Scientist: The starting design is a nanobody against a pyruvate/ketoisovalerate oxidoreductase catalytic domain-containing protein from Thermanaeromonas.

The target sequence, possibly a single domain, is MIELRFHGRYGQPVTPWAMAVATKALQQGRYVQVFENFGAFRSGAPMHTTVRISDNFIYTRSSNHTSPDIVVVLDNSLFGVTDVTRGLKPGGIVVAAGLQPEGLQALKDFRFISVPVPPGAGQEERKNALLEALADLGVIKRD

The nanobody sequence is EVQLVESGGGLVQAGGSLRLSCVASGITISGYFMAWYRQPPGNERDWVATIRDDYINYADSVKGRFTVSRDNAKNTLYLQMNSLEPEDTATYYCWDILNNIWGQGTLVTVSS

Folding the sequences together gives this model.
Amino acid sequence: MIELRFHGRYGQPVTPWAMAVATKALQQGRYVQVFENFGAFRSGAPMHTTVRISDNFIYTRSSNHTSPDIVVVLDNSLFGVTDVTRGLKPGGIVVAAGLQPEGLQALKDFRFISVPVPPGAGQEERKNALLEALADLGVIKRD
Amino acid sequence: EVQLVESGGGLVQAGGSLRLSCVASGITISGYFMAWYRQPPGNERDWVATIRDDYINYADSVKGRFTVSRDNAKNTLYLQMNSLEPEDTATYYCWDILNNIWGQGTLVTVSS
Repeated sequence: MIELRFHGRYGQPVTPWAMAVATKALQQGRYVQVFENFGAFRSGAPMHTTVRISDNFIYTRSSNHTSPDIVVVLDNSLFGVTDVTRGLKPGGIVVAAGLQPEGLQALKDFRFISVPVPPGAGQEERKNALLEALADLGVIKRD
Repeated sequence: EVQLVESGGGLVQAGGSLRLSCVASGITISGYFMAWYRQPPGNERDWVATIRDDYINYADSVKGRFTVSRDNAKNTLYLQMNSLEPEDTATYYCWDILNNIWGQGTLVTVSS
């Protein structure tokens, strides 16, 4: 089983991007689970959505404690306000599309991948760049 | 300091089998993200398979024919290739994703 955790802010497409990955894995014959976790229900509040992908049926029902293999960060401002690496497994990877995080010391035990996107890229283009990066890693298959 | 060395490539007839090895030194690869890629002559590198703990994902073109495994005691990643086809002709590389380190590759040639 592999676990991805998508970090963003309430009002950003956190769950839609997580669902894009989960839908690809499901279409490729995998078992999936998706869980949302909210802090405050207000615009801009930090939130995350977790995706689990397995070759076997997933019997685990817990959504309160996550130990991801990959963290995806949607918003650069999160690196200053939330520990996006909390529970990230040894050898885990942090992925961001078109973000340049400060405070790389929090990432020194993990590989950080900043996926390039054109200046002024919209959310759909950034999502597609993320999906390509996950396919390059072999987490999901390319179409 | 960190080094990946692929071996086991060669010339094989279509329908044959080969086992590739990737020996890691300077790091442990136990449980970590590792991948196999291949570069056909005159083409770009293509993803073959990725392994993380017990999670393994294969490219559709090799699924059912190729098997990734590892031996933690030998710090070695394997690619068992069965039912080889001429389209499998390529230089095969292992990739340590965490450290972003590639091996130098091993050539596989499948003749018809």

How does it sit?

Colleague: All structures and binding effects here are predictions, with no binder made or tested. Numbering runs sequentially along each chain, without an antibody scheme. The nanobody's F33, in CDR1, rests among the target's strand isoleucines. CDR2 reaches the target's R30, D69 and loop around G138, while CDR3 lies against its L137 and R111. The framework joins in, with Y37 hydrogen-bonding to the backbone of target D136 and D60 pairing with target K141.

Scientist: The first step makes two CDR2 replacements, R to V at position 52 and Y to R at position 55. What do the originals touch?

Colleague: R52 forms a salt bridge with target D69 and hydrogen-bonds to the P90 backbone. Y55 lies against target I2, R30 and I53 and bonds to the V139 backbone. The pair is strongly disfavored by the calculation, with no reliable placement. Losing the bridge or putting a positive charge beside target R30 could each be responsible.

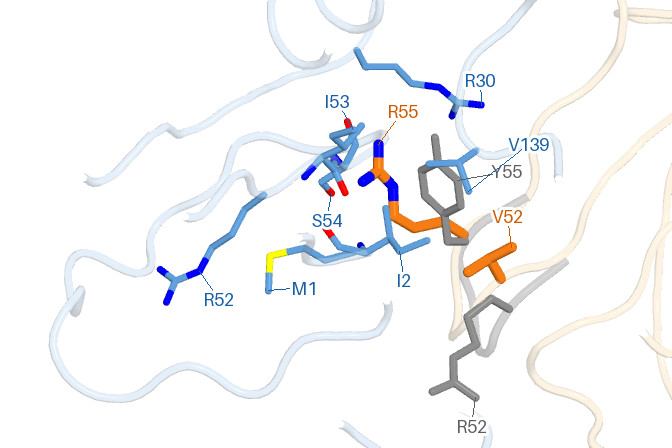
V52 and R55 are overlaid on the earlier pose near target I2, R30 and V139, with old side chains gray, new ones orange and target residues blue. Here and below, any dashes link polar atoms that lie close in one sampled model; the description keeps to bonds found in a majority of the models.

Scientist: What about T to K at position 50, also in CDR2?

Colleague: T50 hydrogen-bonds to the backbone of target L137 and touches L137 and G138. Computed binding drops sharply, and the pose becomes uncertain. A long, charged lysine probably cannot fit where threonine's short hydroxyl meets the backbone.

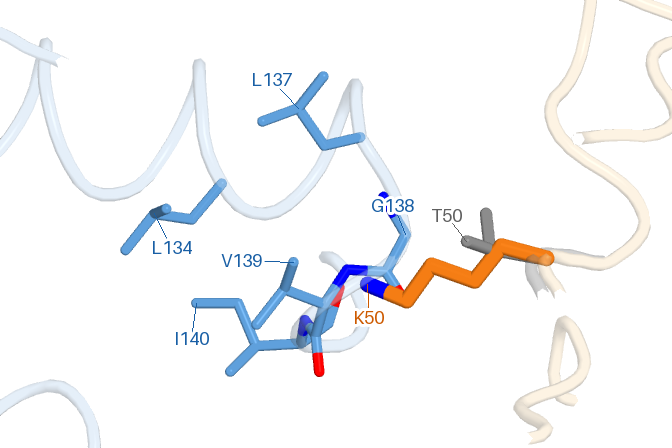
T to K at position 50 is overlaid on the earlier pose beside target L137 and G138.

Scientist: And F to Y at position 33?

Colleague: F33 nestles against target I2, D69, I70 and I93. Predicted binding is far weaker with tyrosine, and no dependable pose emerges. The added hydroxyl may crowd this largely nonpolar pocket.

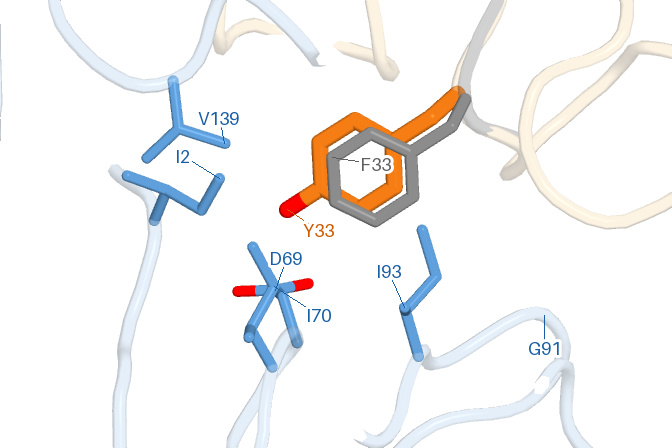
F to Y at position 33 is overlaid on the earlier pose among target I2, I70 and I93.

Scientist: Suppose it is F to W at position 33 instead?

Colleague: That replaces the same ring among the target's isoleucines. It is computed to be very unfavorable, again without a settled pose. Both enlargements fare badly, suggesting little spare room.

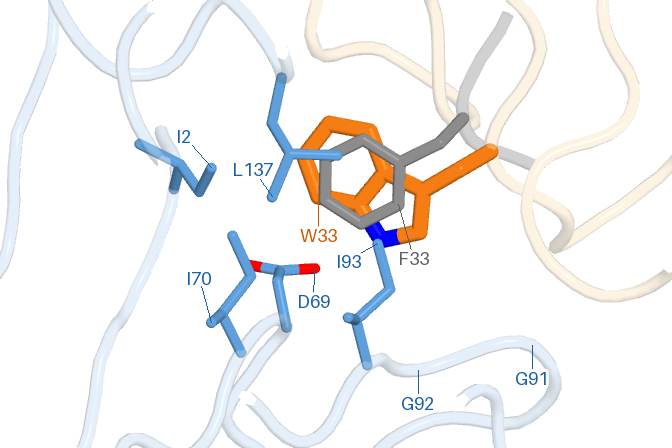
F to W at position 33 appears with target I2, D69, I70 and I93.

Scientist: The next step combines D to N at position 53 with Y to I at position 58.

Colleague: In CDR2, D53 sits near the similarly negative target D69, and Y58 only grazes target K141. Computed binding goes up, so this becomes the incumbent, the design that further edits build on. N53 has no persistent target contact, while the I58 backbone hydrogen-bonds to K141. Relieved repulsion and the new bond are both plausible causes, but their shares cannot be separated.

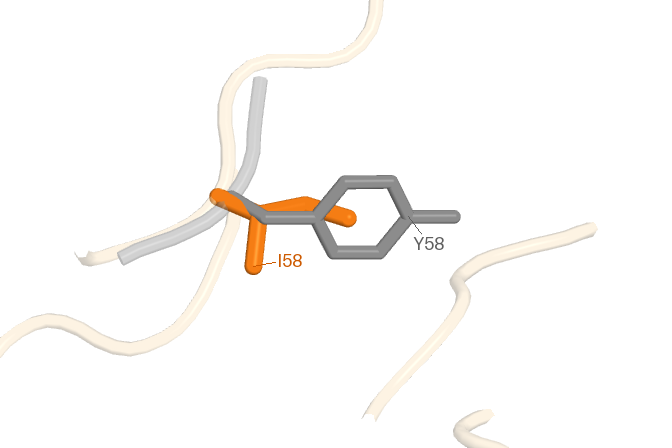
Y to I at position 58 is shown, with no target residue close enough to draw.

Scientist: On that incumbent, how does R to Q at position 52 fare?

Colleague: R52 still holds target D69 and the P90 backbone. The calculation heavily disfavors glutamine and cannot place the binder with confidence. Glutamine can donate hydrogen bonds, but likely lacks the charge and reach needed here.

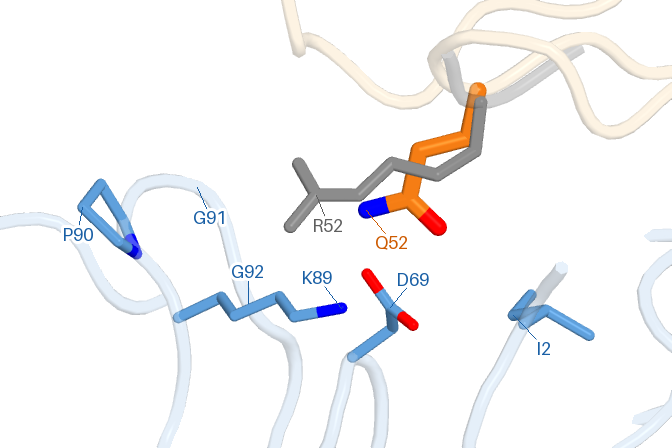
R to Q at position 52 is overlaid on the earlier pose near target D69 and P90.

Scientist: Over in CDR3, what of L to E at position 98?

Colleague: L98 leans on target G91, F110 and R111. Predicted binding is much weaker, with no trustworthy pose. Despite the neighboring arginine, a carboxylate may be unwelcome near the target's backbone carbonyls and D109.

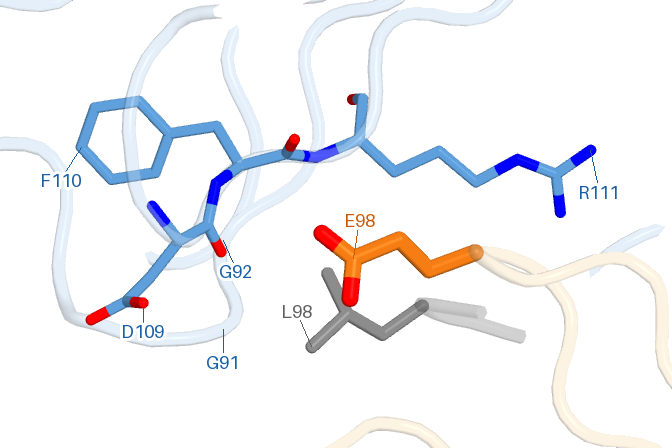
L to E at position 98 is overlaid on the earlier pose beside target G91, D109 and R111.

Scientist: And N to D at position 100?

Colleague: N100, also in CDR3, rests against target R111. This replacement is favored by the calculation and joins the incumbent. D100 keeps the contact and adds a salt bridge to R111, probably benefiting from a complementary charge with almost no change in shape.

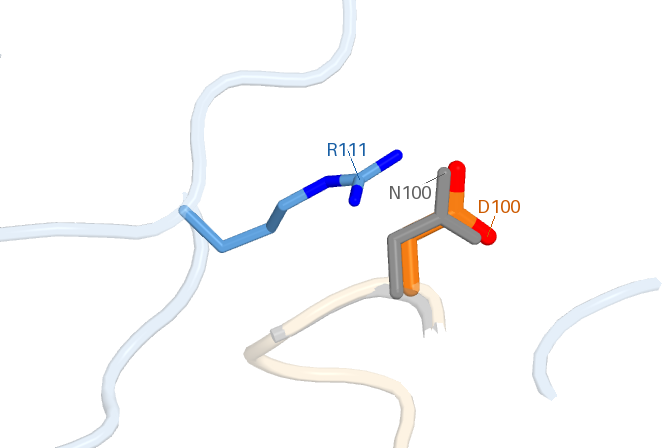
N to D at position 100 is shown with target R111.

Scientist: Now take N to L at position 53 together with I to T at position 56.

Colleague: N53 just brushes target D69, and the I56 backbone hydrogen-bonds to target R30. Computed binding falls steeply, leaving the pose unresolved. Leucine may suit the charged surroundings poorly, or threonine may disturb CDR2, but neither is isolated.

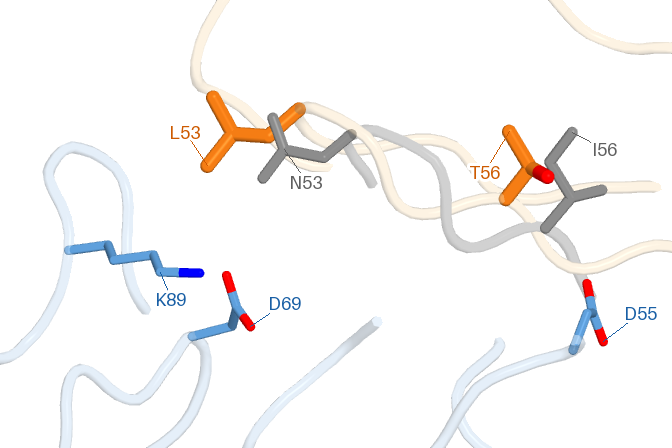
N to L at position 53 and I to T at position 56 appear with target D55, D69 and K89.

Scientist: What does F to W at position 33 do on the current incumbent?

Colleague: F33 still occupies the target's isoleucine pocket. Tryptophan is again strongly disfavored by the calculation, with no credible placement. The gains elsewhere apparently do nothing to make room for it.

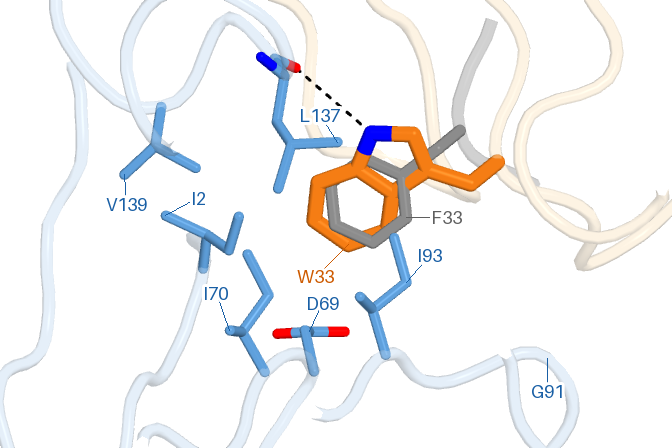
F to W at position 33 is drawn among target I2, I70, I93 and L137.

Scientist: Then L to K at position 98?

Colleague: In this model L98 touches target G91 and R111. Predicted binding is about the same, and the incumbent keeps leucine. K98 retains only the G91 contact, so leucine's contact with R111 seems dispensable.

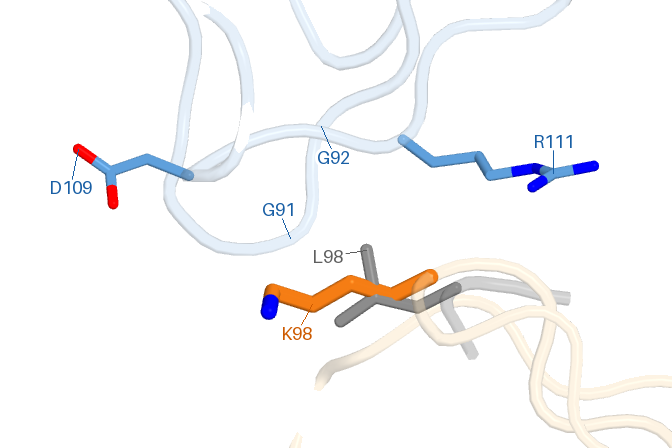
L to K at position 98 appears near target G91, D109 and R111.

Scientist: How about Y to W at position 55?

Colleague: Y55 lies against target I2, R30 and I53, with its hydrogen bond to the V139 backbone. Predicted binding is stronger, and W55 is carried forward. It gives up that bond and the I53 contact, but spreads across target M1, I2, R30 and V139. The broader ring's packing probably outweighs those losses.

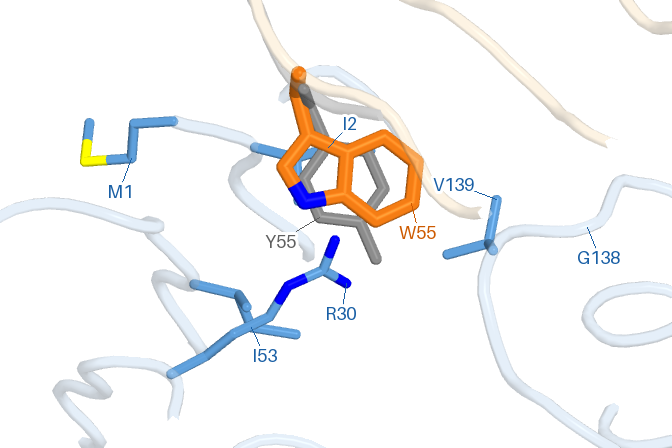
Y to W at position 55 is shown with target M1, I2, R30 and V139.

Scientist: What happens with R to L at position 52?

Colleague: The arginine links target D69 and the P90 backbone. Leucine is computed to be highly unfavorable, and the binder has no well-defined position. Its side chain can make neither polar interaction, which fits the glutamine result in suggesting that arginine's charged tip matters.

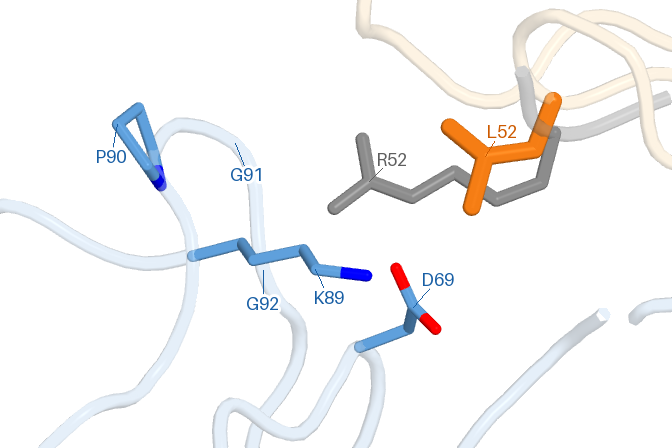
R to L at position 52 appears beside target D69 and P90.

Scientist: Another step pairs N to V at position 53 with N to R at position 57.

Colleague: N53 skims target D69, while N57, also in CDR2, hydrogen-bonds to target R30 and the G138 backbone. Computed binding goes far down, without a convincing pose. Arginine could break those bonds and repel R30, though valine may contribute too.

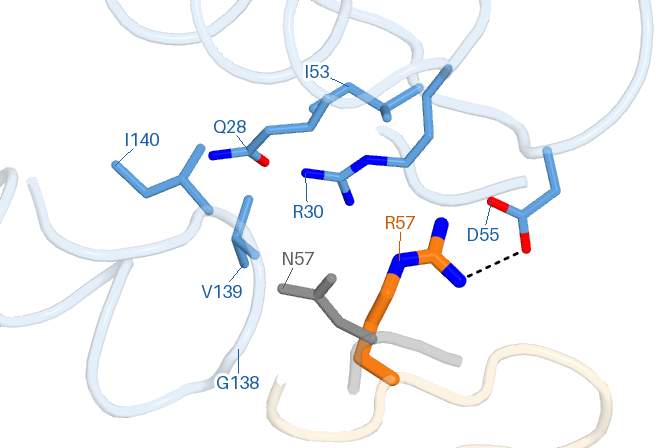
N to R at position 57 is drawn near target R30, G138 and V139.

Scientist: And L to Q at position 98?

Colleague: L98 contacts target G91, F110 and R111. The calculation shows no real preference, so leucine stays. Q98 touches just G91, and elsewhere the binder's R52 gains packing against target D69. With lysine also tolerated, glutamate's trouble looks like a matter of negative charge more than polarity.

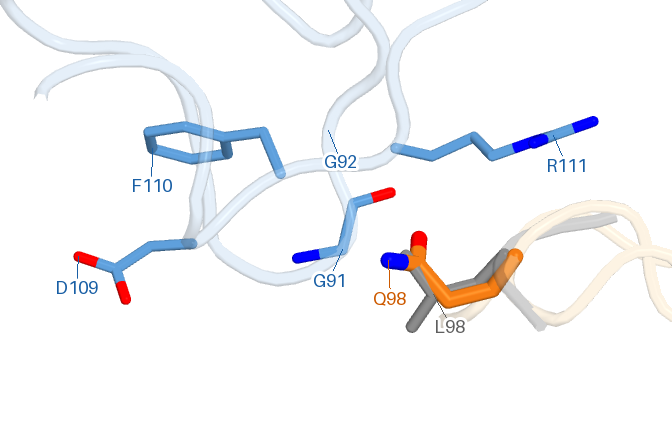
L to Q at position 98 appears with target G91, F110 and R111.

Scientist: Next door in CDR3, what about I to L at position 97?

Colleague: I97 sits against target L137, and its backbone hydrogen-bonds to target R111. Predicted binding is far weaker. Yet L97 keeps both interactions and also touches target I93, so the contacts do not explain the drop. Isoleucine's particular shape may help support the loop.

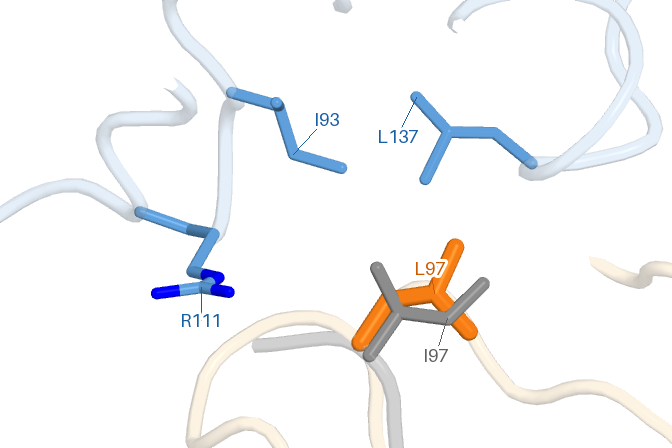
I to L at position 97 is shown among target I93, R111 and L137.

Scientist: What if it is I to T at position 97?

Colleague: Starting from the same L137 and R111 contacts, computed binding goes down markedly. T97 still touches target L137 but loses the backbone bond to R111. The binder's T50 gains contact with L137, while its I56 loses the bond to target R30. Threonine branches as isoleucine does, so the position seems to need nonpolar bulk as well as shape.

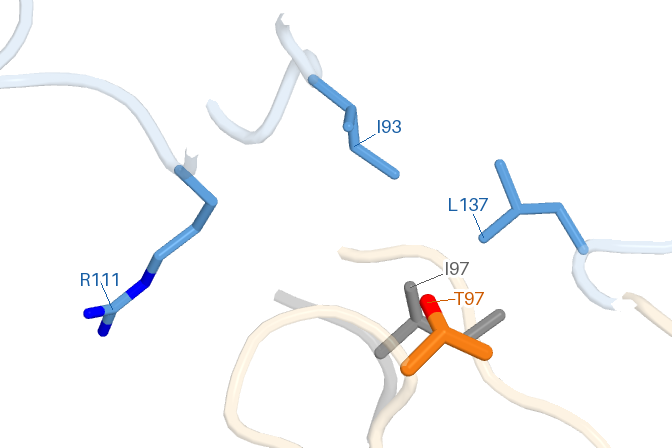
I to T at position 97 appears with target I93, R111 and L137.

Scientist: And I to E at position 56?

Colleague: I56 bonds to target R30 through its backbone. Predicted binding is essentially unchanged, and the incumbent stands. E56 preserves that bond, while the binder's R52 gains packing on target D69 and its W55 loses contact with target M1. A backbone interaction plausibly leaves some freedom in the side chain.

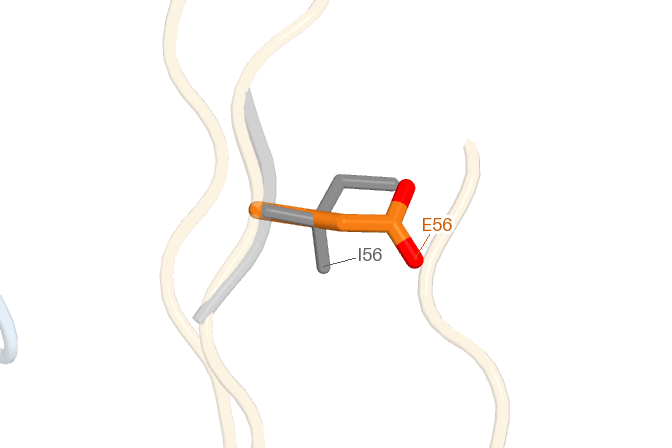
I to E at position 56 is shown, with no target residue near enough to draw.

Scientist: Which design comes out best overall?

Colleague: The one carrying D to N at position 53, Y to W at position 55, Y to I at position 58 and N to D at position 100. Its predicted binding is far stronger than the starting design's, and its interface is modelled with confidence.

Its sequence is EVQLVESGGGLVQAGGSLRLSCVASGITISGYFMAWYRQPPGNERDWVATIRNDWINIADSVKGRFTVSRDNAKNTLYLQMNSLEPEDTATYYCWDILNDIWGQGTLVTVSS

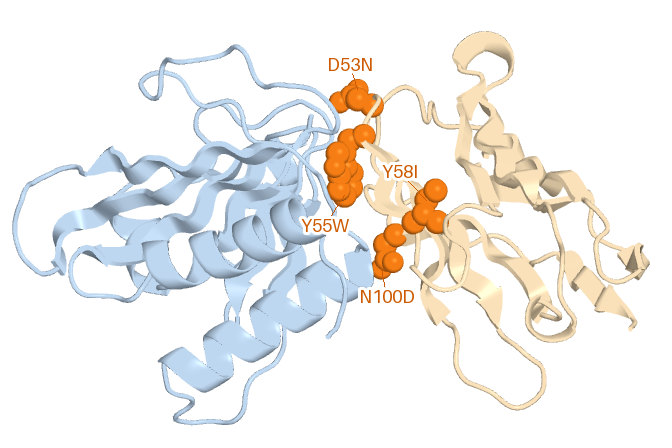
The final complex shows the target in pale blue, the binder in pale orange and the side chains that differ from the start as orange spheres.

Scientist: So what does this target want from a binder?

Colleague: The predictions favor phenylalanine at binder position 33 for the isoleucine pocket, arginine at 52 for target D69 and P90, and isoleucine at 97 against target L137. Small polar T50 and N57 suit the backbone around target G138, although N57 is never varied alone. The calculation prefers tryptophan at 55 over target M1, I2, R30 and V139, and aspartate at 100 opposite target R111. N53 and I58 are favored as a pair.

There is some latitude at binder position 98, which accepts lysine or glutamine, and at 56, which accepts glutamate. The predictions argue against larger rings at 33, lysine at 50, uncharged replacements at 52, glutamate at 98, and even the seemingly mild leucine or threonine at 97.